How does the starting design sit on its target? The target is a Polymerase beta nucleotidyltransferase domain-containing protein from Bacteria, and the chain shown may be one domain of it. The binder is a helical minibinder of 94 residues. Its structures and binding effects, plausible as they may look, are all computed; none has been measured.

Target sequence: MTEIIPLKHYHFLGELVSLPFVEAVYLFGSRARGDHRERSDIDLAVFCPSASAQDWLQVLAIVEQADTLLTIDCVRLDAEPENSPLRAAIERDKKVLYER

Starting binder sequence: NKEEEFFEKLRDAIEKVMERLFKLAGGNSPEEIKYRKILKELYREAKKAGIKDIEYAKRLYDKLQEVKKGLGVDDKELDELFEEWKNLIEKYNQ

Computed backbone of the complex, before any changes:
Amino acid sequence: MTEIIPLKHYHFLGELVSLPFVEAVYLFGSRARGDHRERSDIDLAVFCPSASAQDWLQVLAIVEQADTLLTIDCVRLDAEPENSPLRAAIERDKKVLYER
Amino acid sequence: NKEEEFFEKLRDAIEKVMERLFKLAGGNSPEEIKYRKILKELYREAKKAGIKDIEYAKRLYDKLQEVKKGLGVDDKELDELFEEWKNLIEKYNQ
């Protein structure tokens, strides 16, 4: 089956949003723009301004153990400088997967 | 061209085997957890390499057969996927 699997069906997303310090999760990149292929990377931006470095390691562990073979590129959005080209691209393209 | 088309088919066959093995390793046993990590590593390596090298594809075939053996799975769909991959390899030598 070549259909795109909805991201909300992956267990890792449920695990991410259950973390008390995660305030938002956004999809960006080709999947957010709609120009992706079936096996394209999953590009996520996580907004967690109150998270410690240890808390962020929890996010990374969930991503690494995710229930998919697809590569997940996970960016900490609140850690990106306000004038960063990456932050600007994320804000332009983002689709909301979760907001508290 | 025909060579690009061949390697596209080979990549698809390889990825289907990996996807099926990953699904079959979906439980929480220590072996399943171990093999899911191995499969993720192999998938990342294959994607980075681009699967343009028939000798790499042959070595990967052997590695994934070892994964199947280690998981102890007996699955008709998986066997058919491995056979498709093997047939592509044999076709290349012609």
């Amino acid at each position: 089956m070549t259909e795109i699997i909805p991201l909300k069906h992956y267990h890792f997303l449920g695990e991410l949003v259950s973390l008390p310090f995660v305030e938002a999760v956004y999809l960006f990149g080709s999947r957010a723009r709609g120009d992706h292929r079936e096996r394209s990377d999953i590009d996520l931006a996580v907004f967690c301004p109150s998270a410690s470095a240890q808390d962020w390691l929890q996010v990374l562990a969930i991503v690494e153990q995710a229930d998919t073979l697809l590569t997940i590129d996970c960016v900490r959005l609140d850690a990106e400088p306000e004038n960063s080209p990456l932050r600007a691209a994320i804000e332009r393209d983002k689709k909301v997967l979760y907001e508290r | 061209n025909k060579e690009e088309e061949f390697f596209e088919k080979l990549r698809d066959a390889i990825e289907k085997v990996m996807e099926r093995l990953f699904k079959l390793a979906g439980g929480n046993s220590p072996e399943e957890i171990k093999y899911r990590k191995i499969l993720k590593e192999l998938y990342r390596e294959a994607k980075k390499a681009g699967i343009k090298d028939i000798e790499y594809a042959k070595r990967l075939y052997d590695k994934l057969q070892e994964v199947k053996k280690g998981l102890g799975v007996d699955d008709k769909e998986l066997d058919e996927l491995f056979e498709e991959w093997k047939n592509l390899i044999e076709k290349y030598n012609q």

Two binder helices make the modelled contacts. On helix 1, the acids D12, E15 and E19 form salt bridges with the target's R39, while F22 lies against the target loop D67, T68 and L69. On helix 2, K40 hydrogen-bonds to the backbone of target residues E64 and A66, and Y43 rests on L69. Nearby, R44 pairs with the target's E64, and K47 pairs with D41 and hydrogen-bonds to the backbone of R39.

## K40Q

What happens when K40, on binder helix 2, becomes glutamine? Predicted affinity is far lower, so the starting design remains the best design so far. K40 hydrogen-bonds to the backbone of the target's E64 and A66. The model of the variant is too uncertain to show what Q40 does instead. Glutamine is shorter and carries no charge, so it may not replace the lysine's reach.

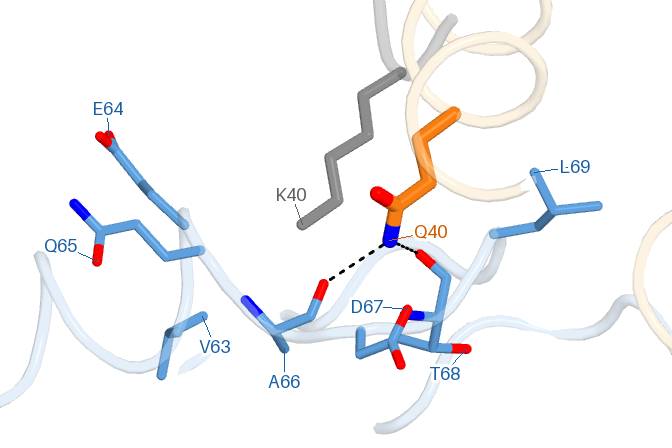
Close-up of K40Q, with the old side chain in gray, the new one in orange and target residues, including E64, A66 and L69, in blue. Throughout, dashed lines are the polar contacts of just the one model drawn; the discussion ignores those that don't recur across predictions.

## E19I + Y43K

Can helix 1 take isoleucine at E19 while helix 2 takes lysine at Y43? Together the changes are expected to hurt badly, and neither is kept. E19 has a salt bridge with the target's R39, and Y43 lies against L69. The new contacts can't be read with confidence. One change removes a negative charge and the other an aromatic ring, either of which could plausibly matter; the pair doesn't separate them.

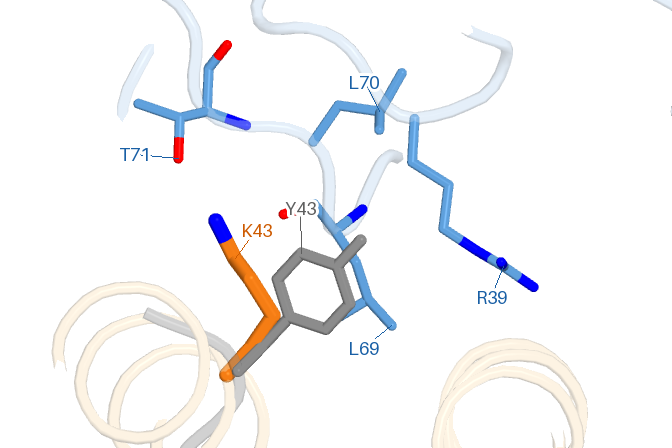
Close-up of Y43K, laid onto the earlier design's pose, with target residues R39, L69, L70 and T71.

## E19K + I89L

What if E19 becomes lysine, with I89L added on helix 4? Predicted affinity is lower, though not drastically, and the best design so far stands. E19 pairs with the target's R39, whereas I89 has no steady contact with the target. K19 would place positive charge near positive R39, so repulsion is a likely contributor. Still, the variant's placement is unsettled and the changes are tested together.

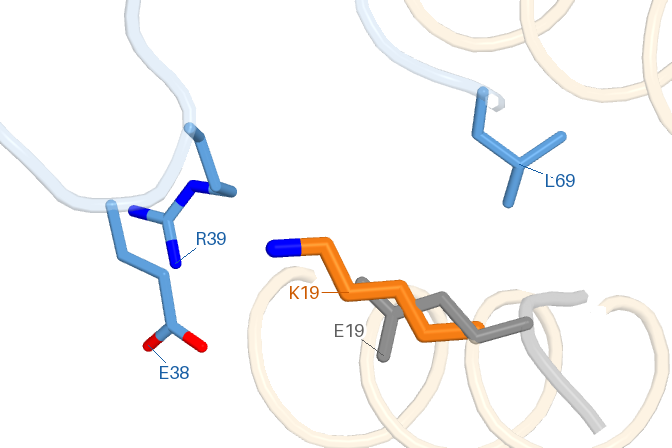
Close-up of E19K, with target residues E38, R39 and L69.

## F22I + K23L

How does helix 1 fare with isoleucine at F22 and leucine at K23? The pair is expected to help: predicted affinity is higher, and both changes carry forward into a new best design so far. I22 keeps F22's contacts with D67, T68 and L69. K23 had no steady partner, but L23 now lies against the target's I5 and Y10, a greasy match that may favor the variant.

The binder also shifts. K16 gains a hydrogen bond to T2, and E19 gains them to Y10 and T68. In exchange, K40 and R44 lose their contacts with E64, and K47 loses its hydrogen bond to the backbone of R39. The gain can't be assigned to one change.

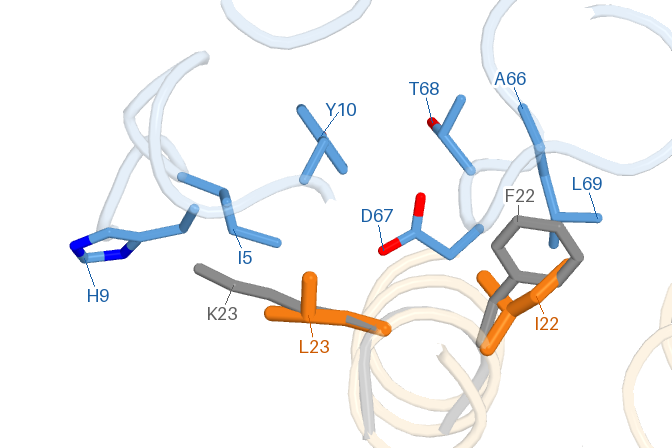
Close-up of F22I and K23L, with the old binder laid onto the new pose and target residues I5, Y10, D67, T68 and L69 among those drawn.

## I22L + E80D

Would leucine do at I22, alongside E80D on helix 4? Predicted affinity is much lower, and both changes are dropped. L22 still touches D67, T68 and L69, and residue 80 has no steady target contact before or after. Elsewhere, N28 gains a hydrogen bond to the target's E15, while K16 loses T2 and L23 loses I5. Those losses may contribute, but they don't show which change is responsible.

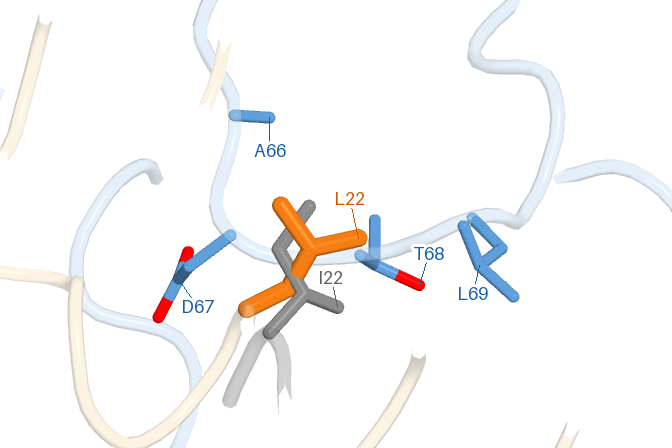
Close-up of I22L, with target residues A66, D67, T68 and L69.

## K16H

What does histidine do in place of K16 on helix 1? It is expected to help, and H16 joins the best design so far. K16 hydrogen-bonds to the target's T2 and lies against it. H16 keeps that packing and gains a hydrogen bond to E38. Because this change is made alone, the predicted gain belongs to it; the new link to acidic E38 is a reasonable explanation.

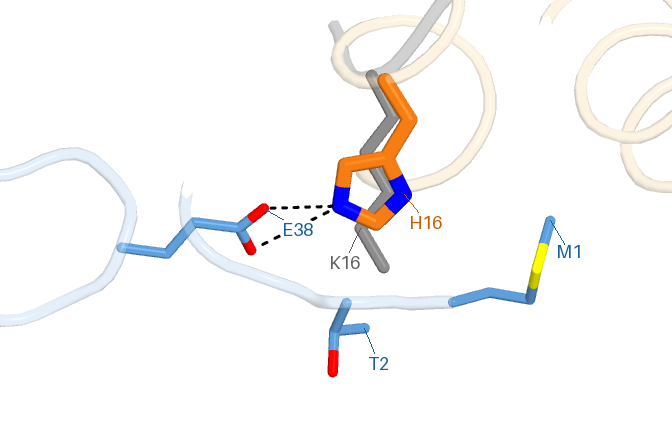
Close-up of K16H, with target residues M1, T2 and E38.

## K37F

Does a large aromatic residue at K37, on helix 2, change anything? Predicted affinity is about the same, so the best design so far is left as it is. Neither K37 nor F37 has a steady contact with the target, which probably explains why the swap matters so little.

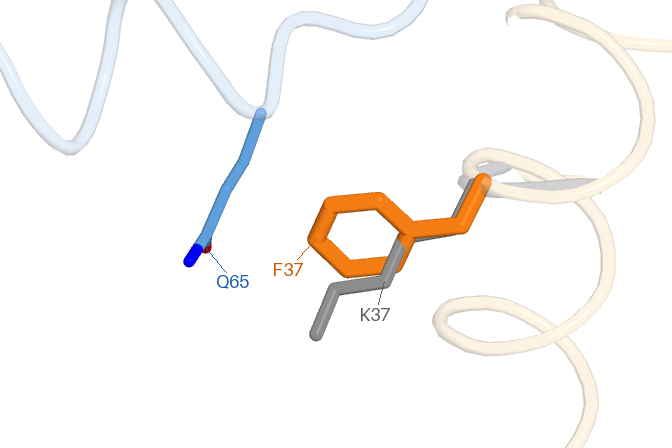
Close-up of K37F, with target residue Q65.

## E19Q

What if E19 loses its charge but keeps nearly its size, as glutamine? The expected effect is close to nil, and E19 stays. The glutamate has a salt bridge with R39, hydrogen bonds to Y10, T68 and the backbone of L69, and packing against T68. Q19 keeps only the backbone bond to L69 and adds packing there. The binder's E15 still pairs with R39, which may cushion the loss.

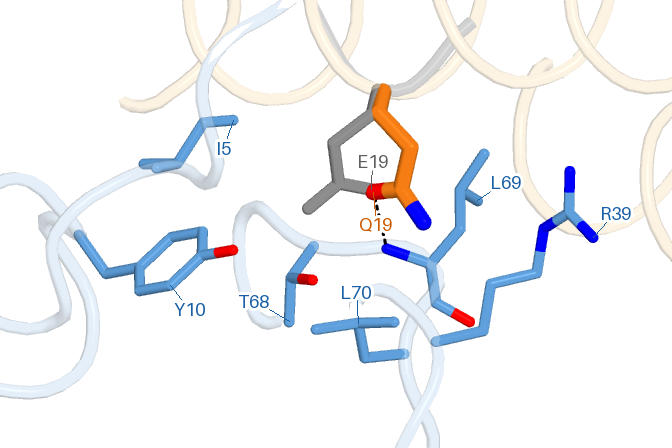
Close-up of E19Q, with target residues including Y10, R39, T68 and L69.

## E15Y + I22F

Can tyrosine stand in for E15 while phenylalanine returns at I22? This variant is expected to hurt severely, and the best design so far is unchanged. Y15 lies against the target's R39 but can't keep E15's salt bridge, a plausible cost. F22 covers the same D67, T68 and L69 as I22.

The pose moves too. K40 regains the backbone of E64, and K47 regains R39's backbone and D41. Meanwhile H16 loses E38, and E19 loses its hydrogen bonds to Y10 and T68. The two changes remain entangled.

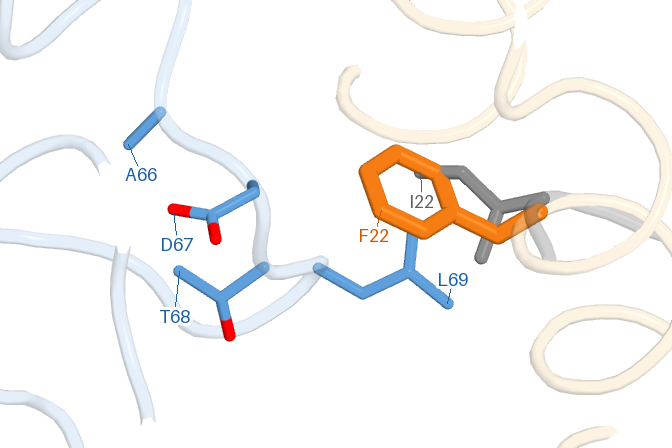
Close-up of I22F, with the old binder laid onto the new pose and target residues A66, D67, T68 and L69.

## E19N + I22F

How about asparagine at E19, again with phenylalanine at I22? Predicted affinity falls steeply, and neither change is adopted. E19 reaches R39, Y10, T68 and the backbone of L69, while I22 covers D67, T68 and L69. The model gives no dependable contacts for N19 or F22. Asparagine is shorter and uncharged, so it may serve R39 poorly, but F22 could equally be at fault.

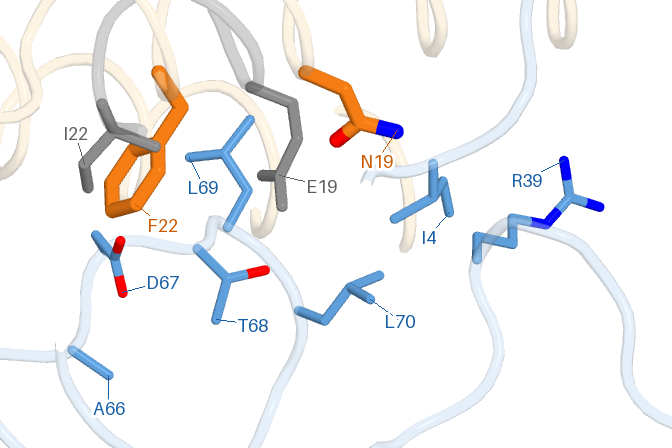
Close-up of E19N and I22F, with target residues including R39, D67, T68 and L69.

## M18R + E19G

What follows when neighbors M18 and E19 become arginine and glycine? A large loss is predicted, and the original pair is retained. M18 rests on the target's L69, and E19 supplies its contacts with R39, Y10, T68 and L69. Glycine has no side chain to make such contacts, which probably hurts. M18R may also contribute, and the uncertain model can't divide the blame.

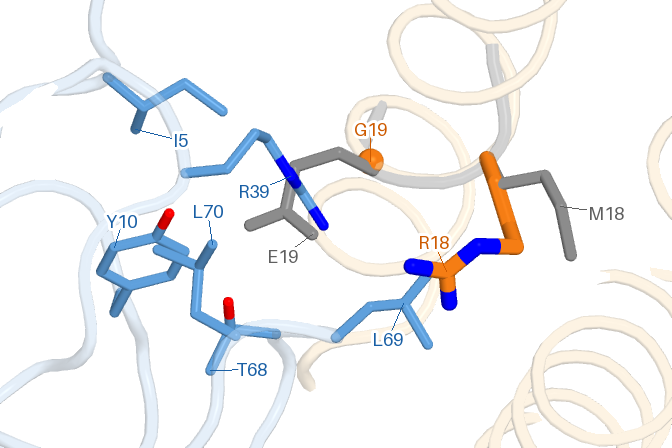
Close-up of M18R and E19G, laid onto the earlier design's pose, with target residues including Y10, R39, T68 and L69.

## R36Q + Y43Q

Can two glutamines replace R36 and Y43 on helix 2? They are expected to hurt greatly, so R36 and Y43 remain. R36 hydrogen-bonds to the backbone of the target's Q65 and lies against D67; Y43 hydrogen-bonds to R39 and packs against L69. No reliable replacement contacts emerge. The variant gives up a positive charge near acidic D67 and a ring on L69, and either loss could matter.

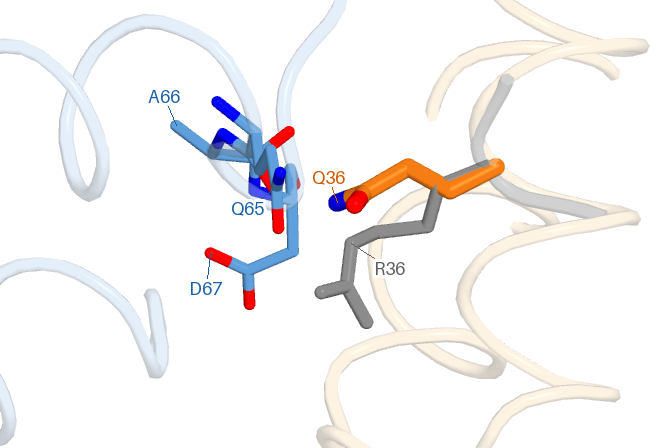
Close-up of R36Q, laid onto the earlier design's pose, with target residues Q65, A66 and D67.

## E19Q + L23I

What if E19Q is paired with isoleucine at L23? Predicted affinity is far lower, and the best design so far keeps both original residues. Q19 again contacts only L69. I23 still touches Y10 but loses I5, and K40 no longer packs on the target's Q65. Since E19Q alone is roughly neutral, suspicion falls on L23I, or on the combination. The differently branched side chain may fit I5 less well.

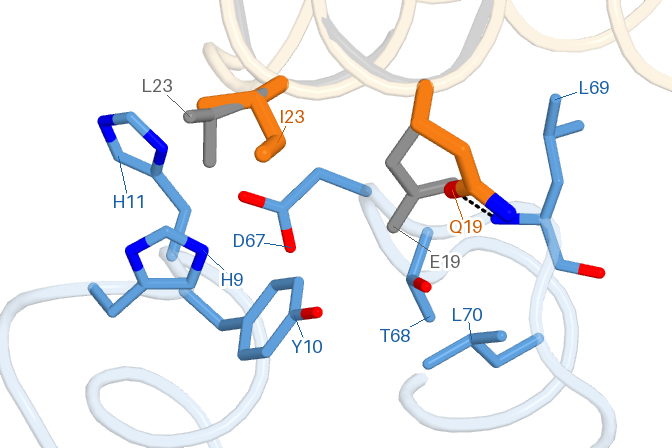
Close-up of E19Q and L23I, with target residues including Y10, T68 and L69.

## E19L + I22P

Could helix 1 accept leucine at E19 and proline at I22? The prediction is a heavy loss, and both changes are left out. E19 touches R39, Y10, T68 and L69; I22 covers D67, T68 and L69. What L19 and P22 would touch is unclear. Proline tends to disrupt helices, a likely problem here, though losing E19's charge may add to it.

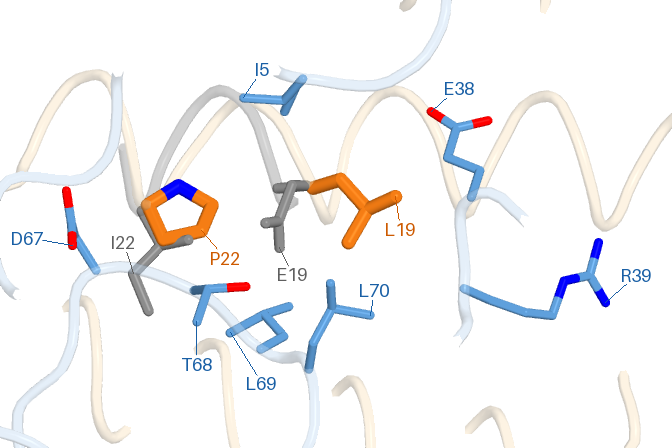
Close-up of E19L and I22P, with target residues including R39, D67, T68 and L69.

## N28F

Does the binder loop gain from phenylalanine at N28? It is expected to hurt to a moderate degree, and N28 stays. The asparagine makes only slight contact with the target's E15. F28 packs against that residue, yet K40 loses its packing on the target's Q65. A greasy ring beside a charged acid may offer little in return.

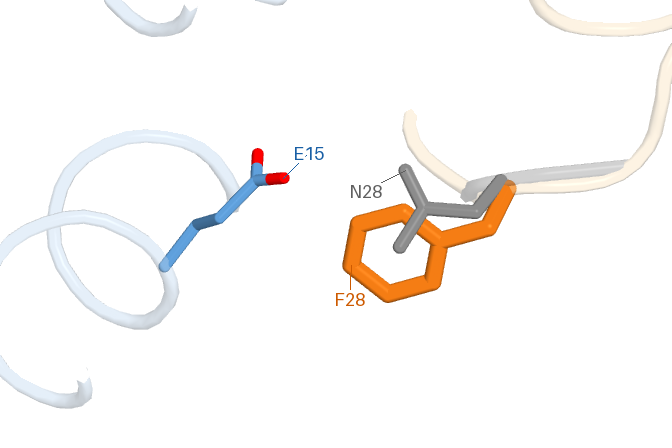
Close-up of N28F, with target residue E15.

## E19D + Q65M

What happens with a shorter acid at E19, plus methionine at the binder's own Q65 on helix 3? Predicted affinity is higher, and both changes enter the best design so far. D19 keeps the salt bridge with the target's R39 but gives up E19's contacts with Y10, T68 and L69. Binder residue 65 has no steady target contact before or after. The contacts therefore don't explain the gain, nor do they show which change brings it.

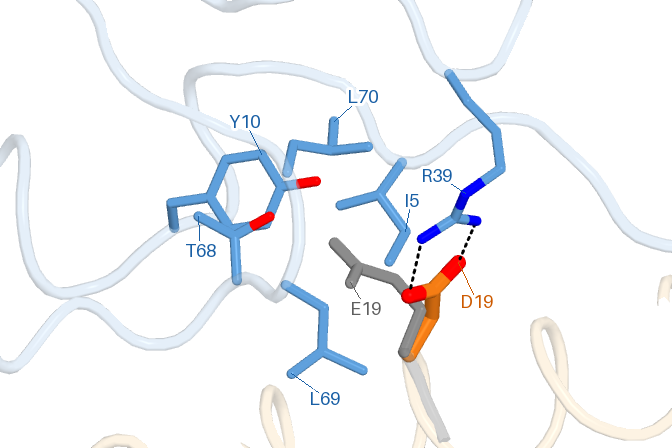
Close-up of E19D, with target residues including Y10, R39, T68 and L69.

## L23N + K40Y

Can L23 turn polar while K40 turns aromatic? Predicted affinity drops sharply, and L23 and K40 are kept. L23 lies against I5 and Y10. K40 packs on the target's Q65 and hydrogen-bonds to the backbone of A66 and T68. The variant's contacts are not dependable. Polar asparagine probably suits the greasy I5 less well, but K40Y may be just as costly.

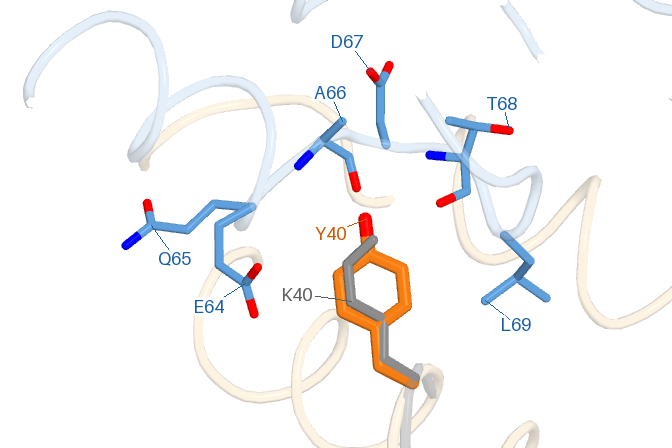
Close-up of K40Y, laid onto the earlier design's pose, with target residues including Q65, A66 and T68.

## H16E

What if H16 becomes glutamate? This single change is expected to hurt severely, and H16 stays. The histidine hydrogen-bonds to T2 and E38 and packs on T2. E16 loses E38 and keeps only a faint touch on T2. Two negative side chains, E16 and the target's E38, would probably repel each other.

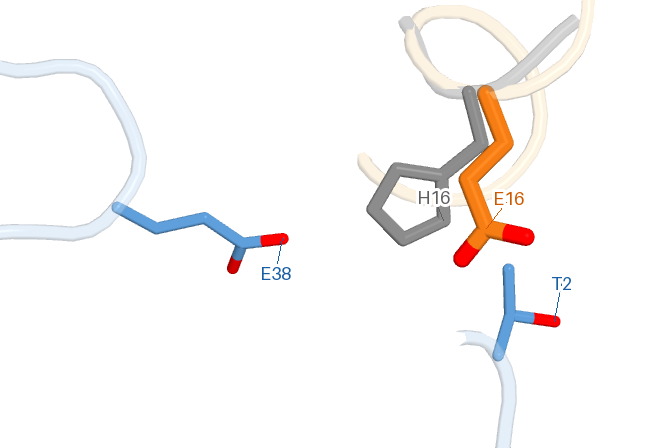
Close-up of H16E, with target residues T2 and E38.

## The overall best

Which design finishes on top? It is the one carrying K16H, E19D, F22I, K23L and Q65M, with a predicted affinity far higher than the start's.

Final binder sequence: NKEEEFFEKLRDAIEHVMDRLILLAGGNSPEEIKYRKILKELYREAKKAGIKDIEYAKRLYDKLMEVKKGLGVDDKELDELFEEWKNLIEKYNQ

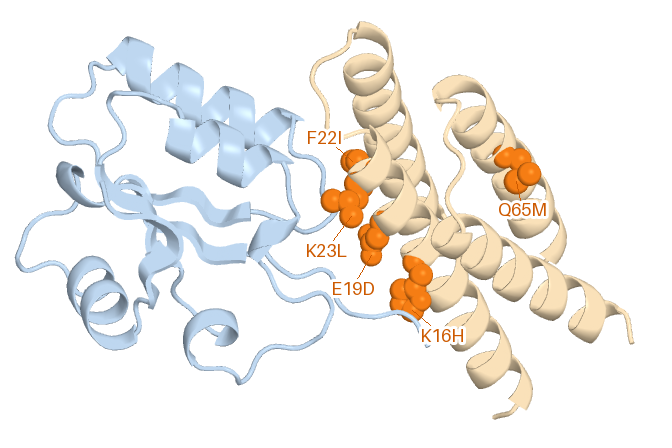
The whole final complex, with the target in pale blue, the binder in pale orange and the side chains that differ from the start as orange spheres.

## What this target wants

Which positions carry the interface? On helix 1, they are E15, H16, M18, D19, I22 and L23; on helix 2, R36, K40 and Y43.

What does each need? Position 16 gives the clearest lesson: the predictions favor histidine over lysine near T2 and E38, and strongly disfavor glutamate. At 40, they favor a long, positive lysine that reaches the target's backbone; glutamine alone costs a great deal.

Opposite R39, acids at 15 and 19 look suitable. Aspartate at 19 arrives with Q65M, however, and uncharged glutamine alone is about neutral there, so the charge at 19 isn't strictly required. At 22 and 23, isoleucine and leucine make the favored greasy pair, against the D67–L69 loop and against I5 and Y10. M18 and Y43 also cover L69, while R36 reaches Q65 and D67.

What should be avoided? The predictions warn against negative charge at 16 and phenylalanine at 28. They also count against variants with lysine, isoleucine, asparagine, glycine or leucine at 19, with phenylalanine, leucine or proline at 22, or with isoleucine or asparagine at 23. Those changes, like the ones at 15, 18, 36 and 43, were only tried in pairs, so their separate costs remain uncertain. Position 37, away from the contacts, appears free to vary, at least to phenylalanine.